The surface this nanobody covers, on a phosducin domain-containing protein from Rhabditomorpha, is made of helical stretches, neighbouring strands and short loops, and it mixes hydrophobic side chains with polar groups. All structures and binding outcomes described here are computed predictions, not measurements.

Target sequence: MLMGSKEEREAAQKEAEEDEEDFEMSLEGLKAKRLREMRKIAANRVIEMTDKKQYSDAVDGSSAYLLCVLIYEPDSEECDHATRILKILAADYQKTKFVRATSTLLGMSIAFKTNGVPCLQFYSNGNLIGNFVRIPSILGHDYDDKRLTKFLRGQHIDLLAGGYATDSESESQDDD

Starting nanobody: EVQLVESGGGLVQAGGSLRLSCVASGITIGDNFLAWYRQPPGNERDWVATIFLDIPNYADSVKGRFTVSRDNAKNTLYLQMNSLEPEDTATYYCWDQNNLIWGQGTLVTVSS

The predicted pose of the binder on its target:
Amino acid sequence: MLMGSKEEREAAQKEAEEDEEDFEMSLEGLKAKRLREMRKIAANRVIEMTDKKQYSDAVDGSSAYLLCVLIYEPDSEECDHATRILKILAADYQKTKFVRATSTLLGMSIAFKTNGVPCLQFYSNGNLIGNFVRIPSILGHDYDDKRLTKFLRGQHIDLLAGGYATDSESESQDDD
Amino acid sequence: EVQLVESGGGLVQAGGSLRLSCVASGITIGDNFLAWYRQPPGNERDWVATIFLDIPNYADSVKGRFTVSRDNAKNTLYLQMNSLEPEDTATYYCWDQNNLIWGQGTLVTVSS
């Protein structure tokens, strides 16, 4: 079926350009390339915050994504583990933005540096929907990405959807 | 000594208002992660409101009725509670997450 109008010729040319991309990237090649690109972007996207304004800006932007903030300290095996888990999750969950900041940057005390990290916070639409001080005290020291994800779903936090697991707006919906 | 001391609780009729204060001593609250929690009689402690880096957040049950704020000159965290309901009856606690410190609590009783 050949085009006879300018609009039909332009649509056919668009399809031809898309076909060339598909031809160069066979279906198997396209899937592999897309998966590889997603994993590279996600694996490198636990973003270090370098000032407190970046925290505020990330919260303000959480209308477009679920925000996960790791509050951590360097030279902590438990915080290194948490960072590694978040890098795994970043590869799998594109609707969630993962950032981290030292507790020192955020003005936390020595007590928090010792007993509060690693801490995870979650924001959706500017709302704090999760605040989990010292994750190993909640999940144990050997948790993996699946155990963390399961815990979060029990808290109505859905990494896949990038927001709250129900149509409700906050963690207080259950009226604890 | 480092401590948080809540005040302003009391008995109030439904529809009324109260303002809670949490005065810090031995630390400067600055722009710390500060929160109000409440423990209803016979229940677990529930989150009410948070202020961090001047970003306030509220539990759904109190949105529009309660306002969290702080006055750094007085080293004090506030909770303005309006349109109080009997289910707001609880002991209210101040929390400074930066220092991992609880206050001792102040009782709020809302009568119908």

Residues are numbered sequentially along each chain, not by an antibody scheme. At the start, the binder's CDR1 forms a salt bridge from Asp31 to target Lys52 and rests Phe33 against target Leu128 and Asn131. CDR2 spans the target helix carrying Lys52, Tyr55, Ser56 and Val59 and reaches the strand at Asn127 and Leu128. CDR3 meets the target's Gly107 to Ser109 loop, along with Phe112, Asn115, Asn131 and Val133. Every substitution is in the binder, and each design is compared with the baseline, the best design up to that point.

With p.Phe33Tyr/p.Ala59Ile, predicted binding is much weaker than for the starting nanobody, which remains the baseline. Binder Phe33 lies against target Leu128 and Asn131, whereas Ala59 in CDR2 has no consistent contact. The variant cannot be placed on the target with confidence. An added hydroxyl may be hard to bury at position 33, but the bulkier residue at 59 could also be responsible.

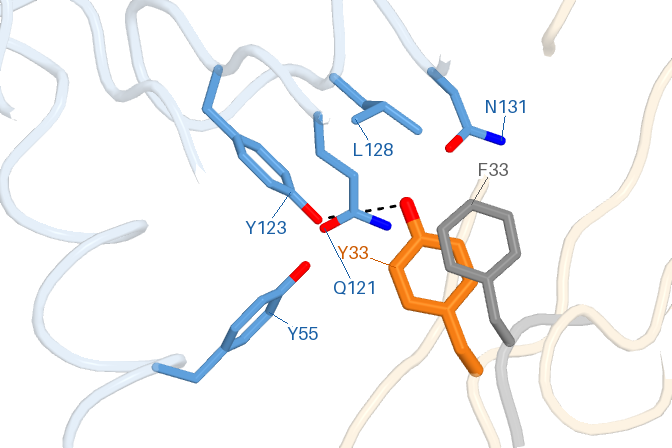
Substitution p.Phe33Tyr near target Tyr55, Gln121, Tyr123, Leu128 and Asn131, with the old side chain gray, the new one orange and target residues blue. Each close-up shows one of several predicted models, with close polar atoms joined by dashes; some don't hold up in repeat predictions, and the text doesn't count them.

The design p.Gly30Glu/p.Gln97Met is superior by the score and becomes the baseline. In CDR3, Met97 keeps the contacts that glutamine makes with target Phe112 and Val133 but gives up the hydrogen bond to Asn131, and binder Trp95 now meets Val133 as well. Position 30 in CDR1 has no regular contact before or after. A flexible, nonpolar chain plausibly suits this hydrophobic patch better than an amide does, though the two substitutions are not tested separately.

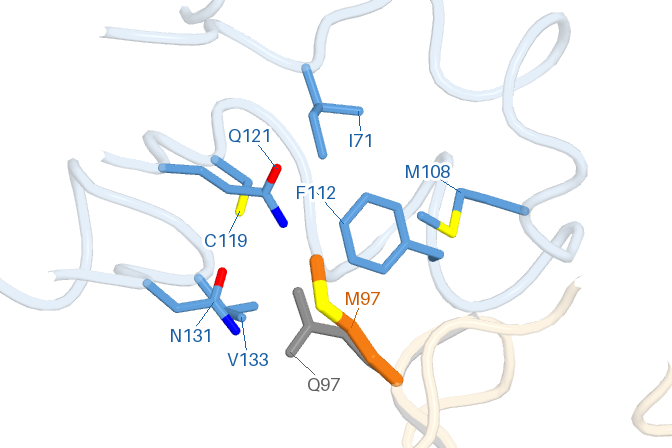
Substitution p.Gln97Met among target Met108, Phe112, Gln121, Asn131 and Val133.

Next, p.Met97Ile makes the modelled interface deteriorate sharply, so methionine stays. Where Met97 sits against target Phe112 and Val133, the isoleucine variant yields no reliable binding arrangement. Both residues are hydrophobic, which suggests that shape matters: isoleucine is shorter and branches next to the backbone, while methionine and glutamine extend and bend.

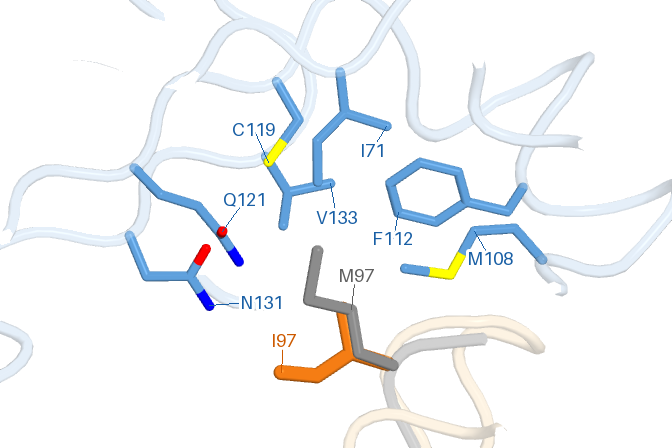
Substitution p.Met97Ile, with the variant laid onto the earlier design's pose, near target Met108, Phe112, Asn131 and Val133.

Predicted binding is stronger with p.Pro56Lys, and this CDR2 substitution is carried forward. Neither proline nor lysine makes a lasting contact with the target. Nearby, binder Ile55 gains a contact with target Tyr55 as binder Leu53 loses its own. Removing proline's backbone constraint may let the loop settle differently, but the contacts alone do not explain the gain.

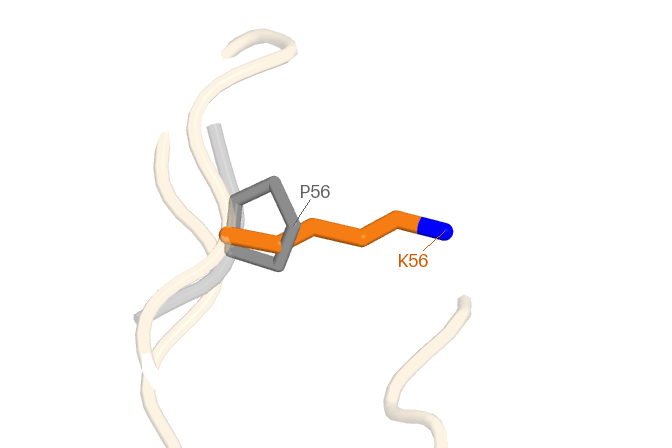
Substitution p.Pro56Lys, with no target residue close enough to be drawn.

The substitution p.Ile55Tyr is far inferior by the score and is dropped. Binder Ile55 touches Tyr55, Ser56 and Val59 on the target helix, and the tyrosine keeps only the latter two. Binder Thr50 loses target Leu128, and binder Asn57 loses both its contact with Asn127 and its hydrogen bond to the Leu128 backbone. Framework Trp47 meets those two target residues instead. The large ring seems to shift CDR2 away from its hold on the strand.

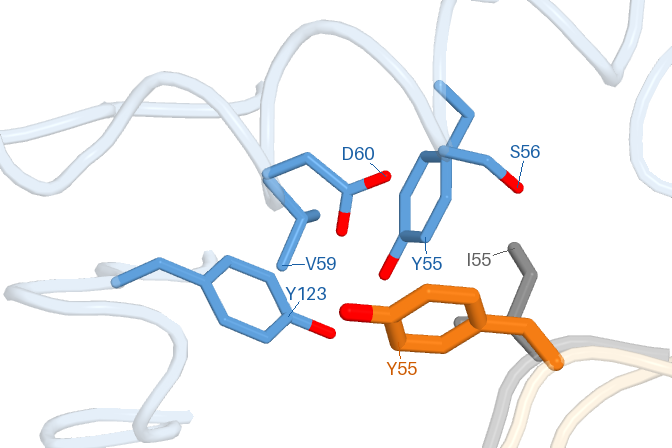
Substitution p.Ile55Tyr, with the old binder laid onto the new pose, near target Tyr55, Ser56, Val59 and Tyr123.

With p.Leu100Trp the modelled interface deteriorates, and the baseline keeps leucine. In CDR3, Leu100 contacts target Phe112 and Asn115. Tryptophan retains these and adds Ala111, Gly116 and Val133, while binder Asn98 gains packing against target Gly107. Binder Trp95, however, loses Val133. The new ring may compete with Trp95 for that spot, and a wider spread of contacts does not give a better prediction here.

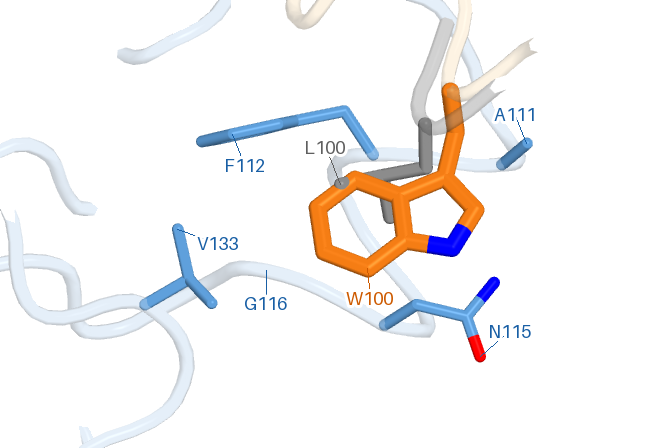
Substitution p.Leu100Trp beside target Ala111, Phe112, Asn115, Gly116 and Val133.

For p.Trp95Asn/p.Leu100Tyr, predicted binding is much weaker, and neither substitution is kept. Asn95 has no stable contact to replace that of tryptophan with target Val133. Tyr100 stays on target Phe112 but trades Asn115 for Ala111, and binder Thr50 comes away from target Leu128. Losing hydrophobic cover over Val133 is a plausible cost, although it cannot be separated from the effect of the ring at 100.

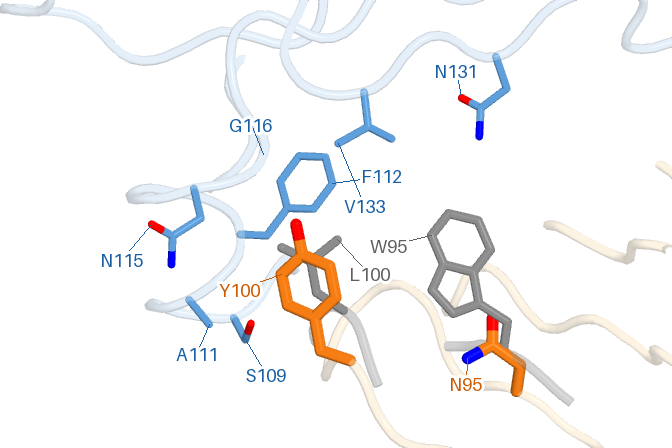
Substitutions p.Trp95Asn/p.Leu100Tyr near target Ala111, Phe112, Asn115 and Val133.

The pair p.Asn32Gln/p.Met97Asn falls far below the baseline by the score and is set aside. Beforehand, Asn32 in CDR1 only grazes target Gly107, while Met97 rests on Phe112. Afterwards the predicted placement is too uncertain to read contacts from. Asparagine is short and polar, so a poor fit at 97 would agree with a need for reach there, but Gln32 may contribute.

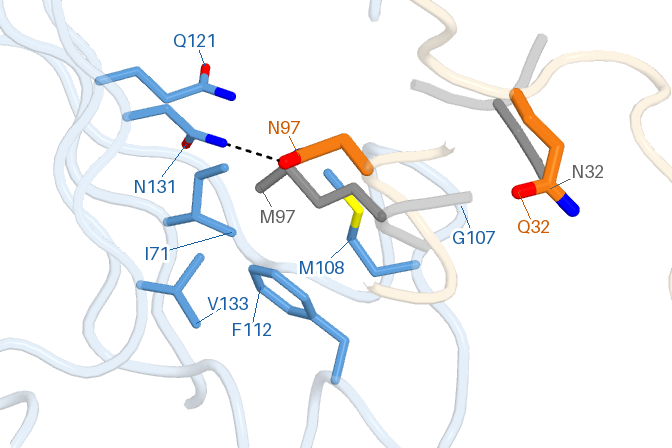
Substitutions p.Asn32Gln/p.Met97Asn near target Gly107, Met108, Phe112 and Val133.

Under p.Ile55Lys/p.Asn98Met the modelled interface deteriorates severely, leaving the baseline unchanged. Binder Asn98 in CDR3 hydrogen-bonds to the target backbone at Leu106 and Gly107, lies against Met108 and bonds to Ser109 through its own backbone. Methionine has no amide to repeat the side-chain bonds, and lysine brings a charge to the position where Ile55 covers target Tyr55 and Val59. Either could explain why no dependable complex emerges.

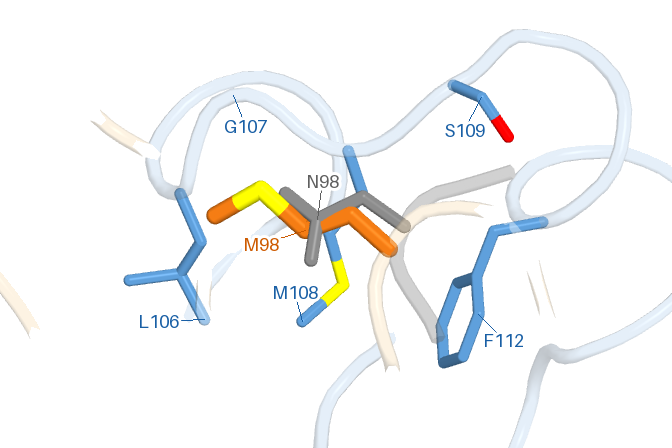
Substitution p.Asn98Met at target Leu106, Gly107, Met108, Ser109 and Phe112.

The modelled interface improves with p.Ile29Val/p.Asn57Ser, which becomes the new baseline. Position 29 in CDR1 makes no persistent contact as either residue. Binder Ser57 preserves asparagine's packing on target Asn127 and Leu128 and the hydrogen bond to the Leu128 backbone, and the backbone of binder Tyr58 gains a hydrogen bond to Asn127. The smaller serine may let CDR2 lie closer to the strand, though a contribution from Val29 cannot be excluded.

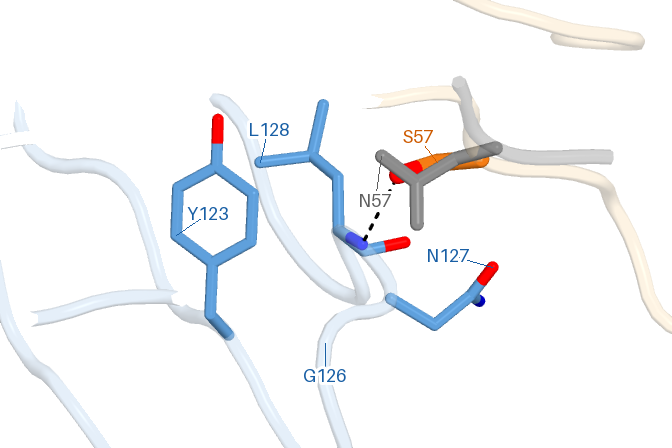
Substitution p.Asn57Ser beside target Tyr123, Gly126, Asn127 and Leu128.

By the score, p.Phe33Met is inferior, so phenylalanine is retained. In the current baseline, binder Phe33 contacts target Gln121, and methionine does the same. Binder Asn99 gains a hydrogen bond to target Ser109, but binder Trp95 loses Val133. A rigid, nonpolar ring perhaps fills this space and supports CDR3 better than a flexible chain.

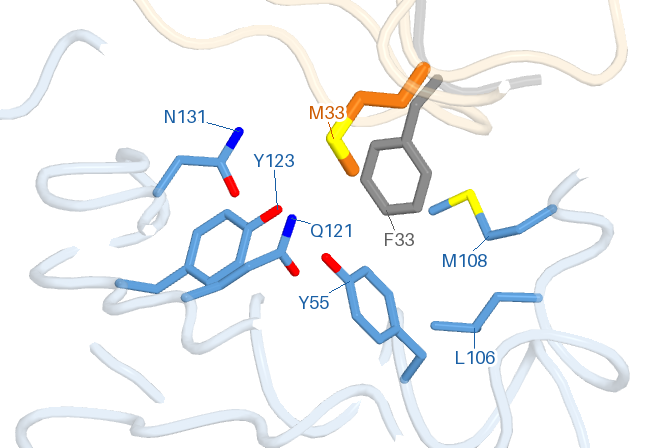
Substitution p.Phe33Met among target Tyr55, Leu106, Met108, Gln121, Tyr123 and Asn131.

Predicted binding weakens greatly with p.Leu53Phe/p.Ser57Thr, and the baseline stands. Binder Phe53 touches target Lys52 just as leucine does. Thr57 still lies against target Asn127 and Leu128, but its hydrogen bond to the Leu128 backbone is missing, as is the bond from binder Tyr58 to Asn127. Threonine's extra methyl, branching close to the backbone, may spoil this close approach, or the larger ring at 53 may move the loop.

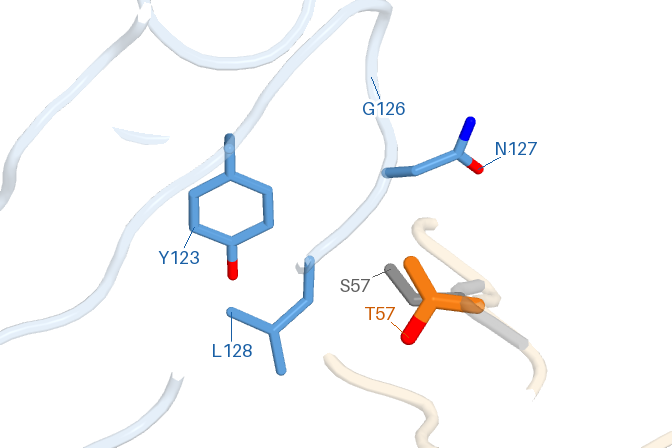
Substitution p.Ser57Thr next to target Tyr123, Gly126, Asn127 and Leu128.

The design p.Phe52Asn/p.Tyr58Asn is markedly inferior by the score and is not adopted. Binder Phe52 packs against target Tyr55, whereas asparagine only brushes Tyr55 and Tyr123. Position 58 loses its backbone hydrogen bond to target Asn127. Other CDR2 contacts go too: Leu53 with target Lys52, Ile55 with target Tyr55, and Ser57 with target Asn127. Removing both aromatic side chains appears to loosen the whole loop.

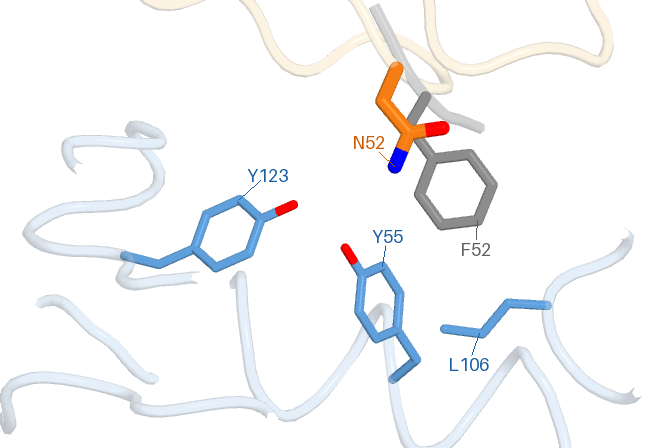
Substitution p.Phe52Asn near target Tyr55, Leu106 and Tyr123.

Combining p.Phe52Leu/p.Asn98Tyr gives much weaker predicted binding, and both are discarded. The baseline has binder Phe52 on target Tyr55 and binder Asn98 bonded into the Gly107 to Ser109 loop, while the variant has no trustworthy docked position. Leucine gives up the aromatic face, and tyrosine is probably too large to stand in for a small amide. Their separate effects are unknown.

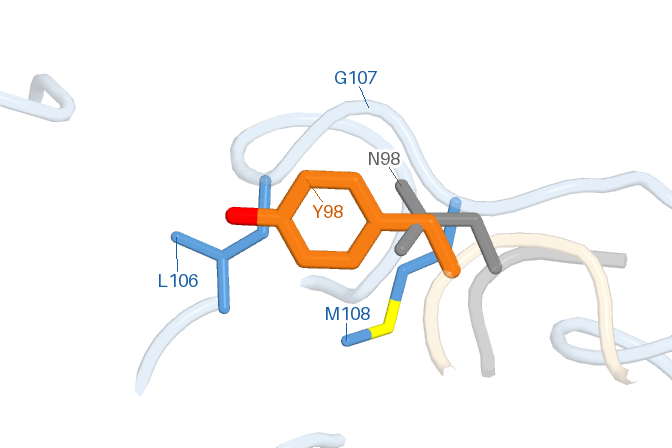
Substitution p.Asn98Tyr against target Leu106, Gly107 and Met108.

With p.Ile55Thr/p.Tyr58Arg the modelled interface deteriorates substantially, and the baseline holds. Binder Ile55 sits on target Tyr55 and Val59, but threonine only skims Val59 and Gly126. Arg58 is barely in contact with target Asn127, with no backbone hydrogen bond. Binder Leu53 regains target Tyr55, which does not compensate. A smaller, more polar residue at 55 likely covers the helix less well, though Arg58 may share the cost.

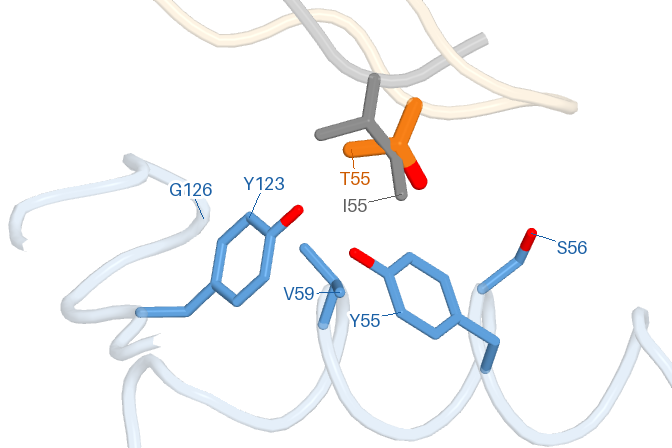
Substitution p.Ile55Thr near target Tyr55, Ser56, Val59, Tyr123 and Gly126.

The best design overall carries p.Ile29Val/p.Gly30Glu/p.Pro56Lys/p.Asn57Ser/p.Gln97Met. It is far superior to the start by the score, and its interface is predicted with confidence.

Final nanobody: EVQLVESGGGLVQAGGSLRLSCVASGITVEDNFLAWYRQPPGNERDWVATIFLDIKSYADSVKGRFTVSRDNAKNTLYLQMNSLEPEDTATYYCWDMNNLIWGQGTLVTVSS

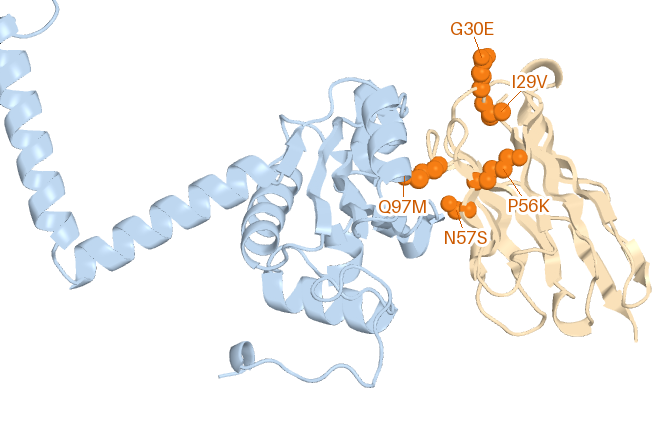
The whole final complex, with the target pale blue, the binder pale orange and side chains that differ from the start as orange spheres.

The predictions favor a binder that pairs well-fitted hydrophobic side chains with hydrogen bonds to the target's backbone. On the helix, they favor aromatic Phe52 against target Tyr55, aliphatic Ile55 over target Tyr55 and Val59, and Leu53 beside target Lys52. At the strand, a small polar Ser57 bonds to the backbone of target Leu128 and the Tyr58 backbone bonds to target Asn127, while binder Trp47 and Thr50 cover Leu128. Binder Phe33 is preferred against target Gln121, and lysine is preferred to proline at binder position 56.

In CDR3, the predictions favor long, flexible Met97 against target Phe112 and Asn131, Trp95 on target Val133, moderately sized Leu100 on target Phe112 and Asn115, and the compact amide of Asn98 at the Gly107 to Ser109 loop. Single substitutions argue against isoleucine at binder position 97, tyrosine at 55, tryptophan at 100 and methionine at 33. Paired substitutions suggest, less firmly, avoiding threonine at 57, polar or charged residues at 55, and the loss of Phe52, Tyr58, Trp95 or Asn98.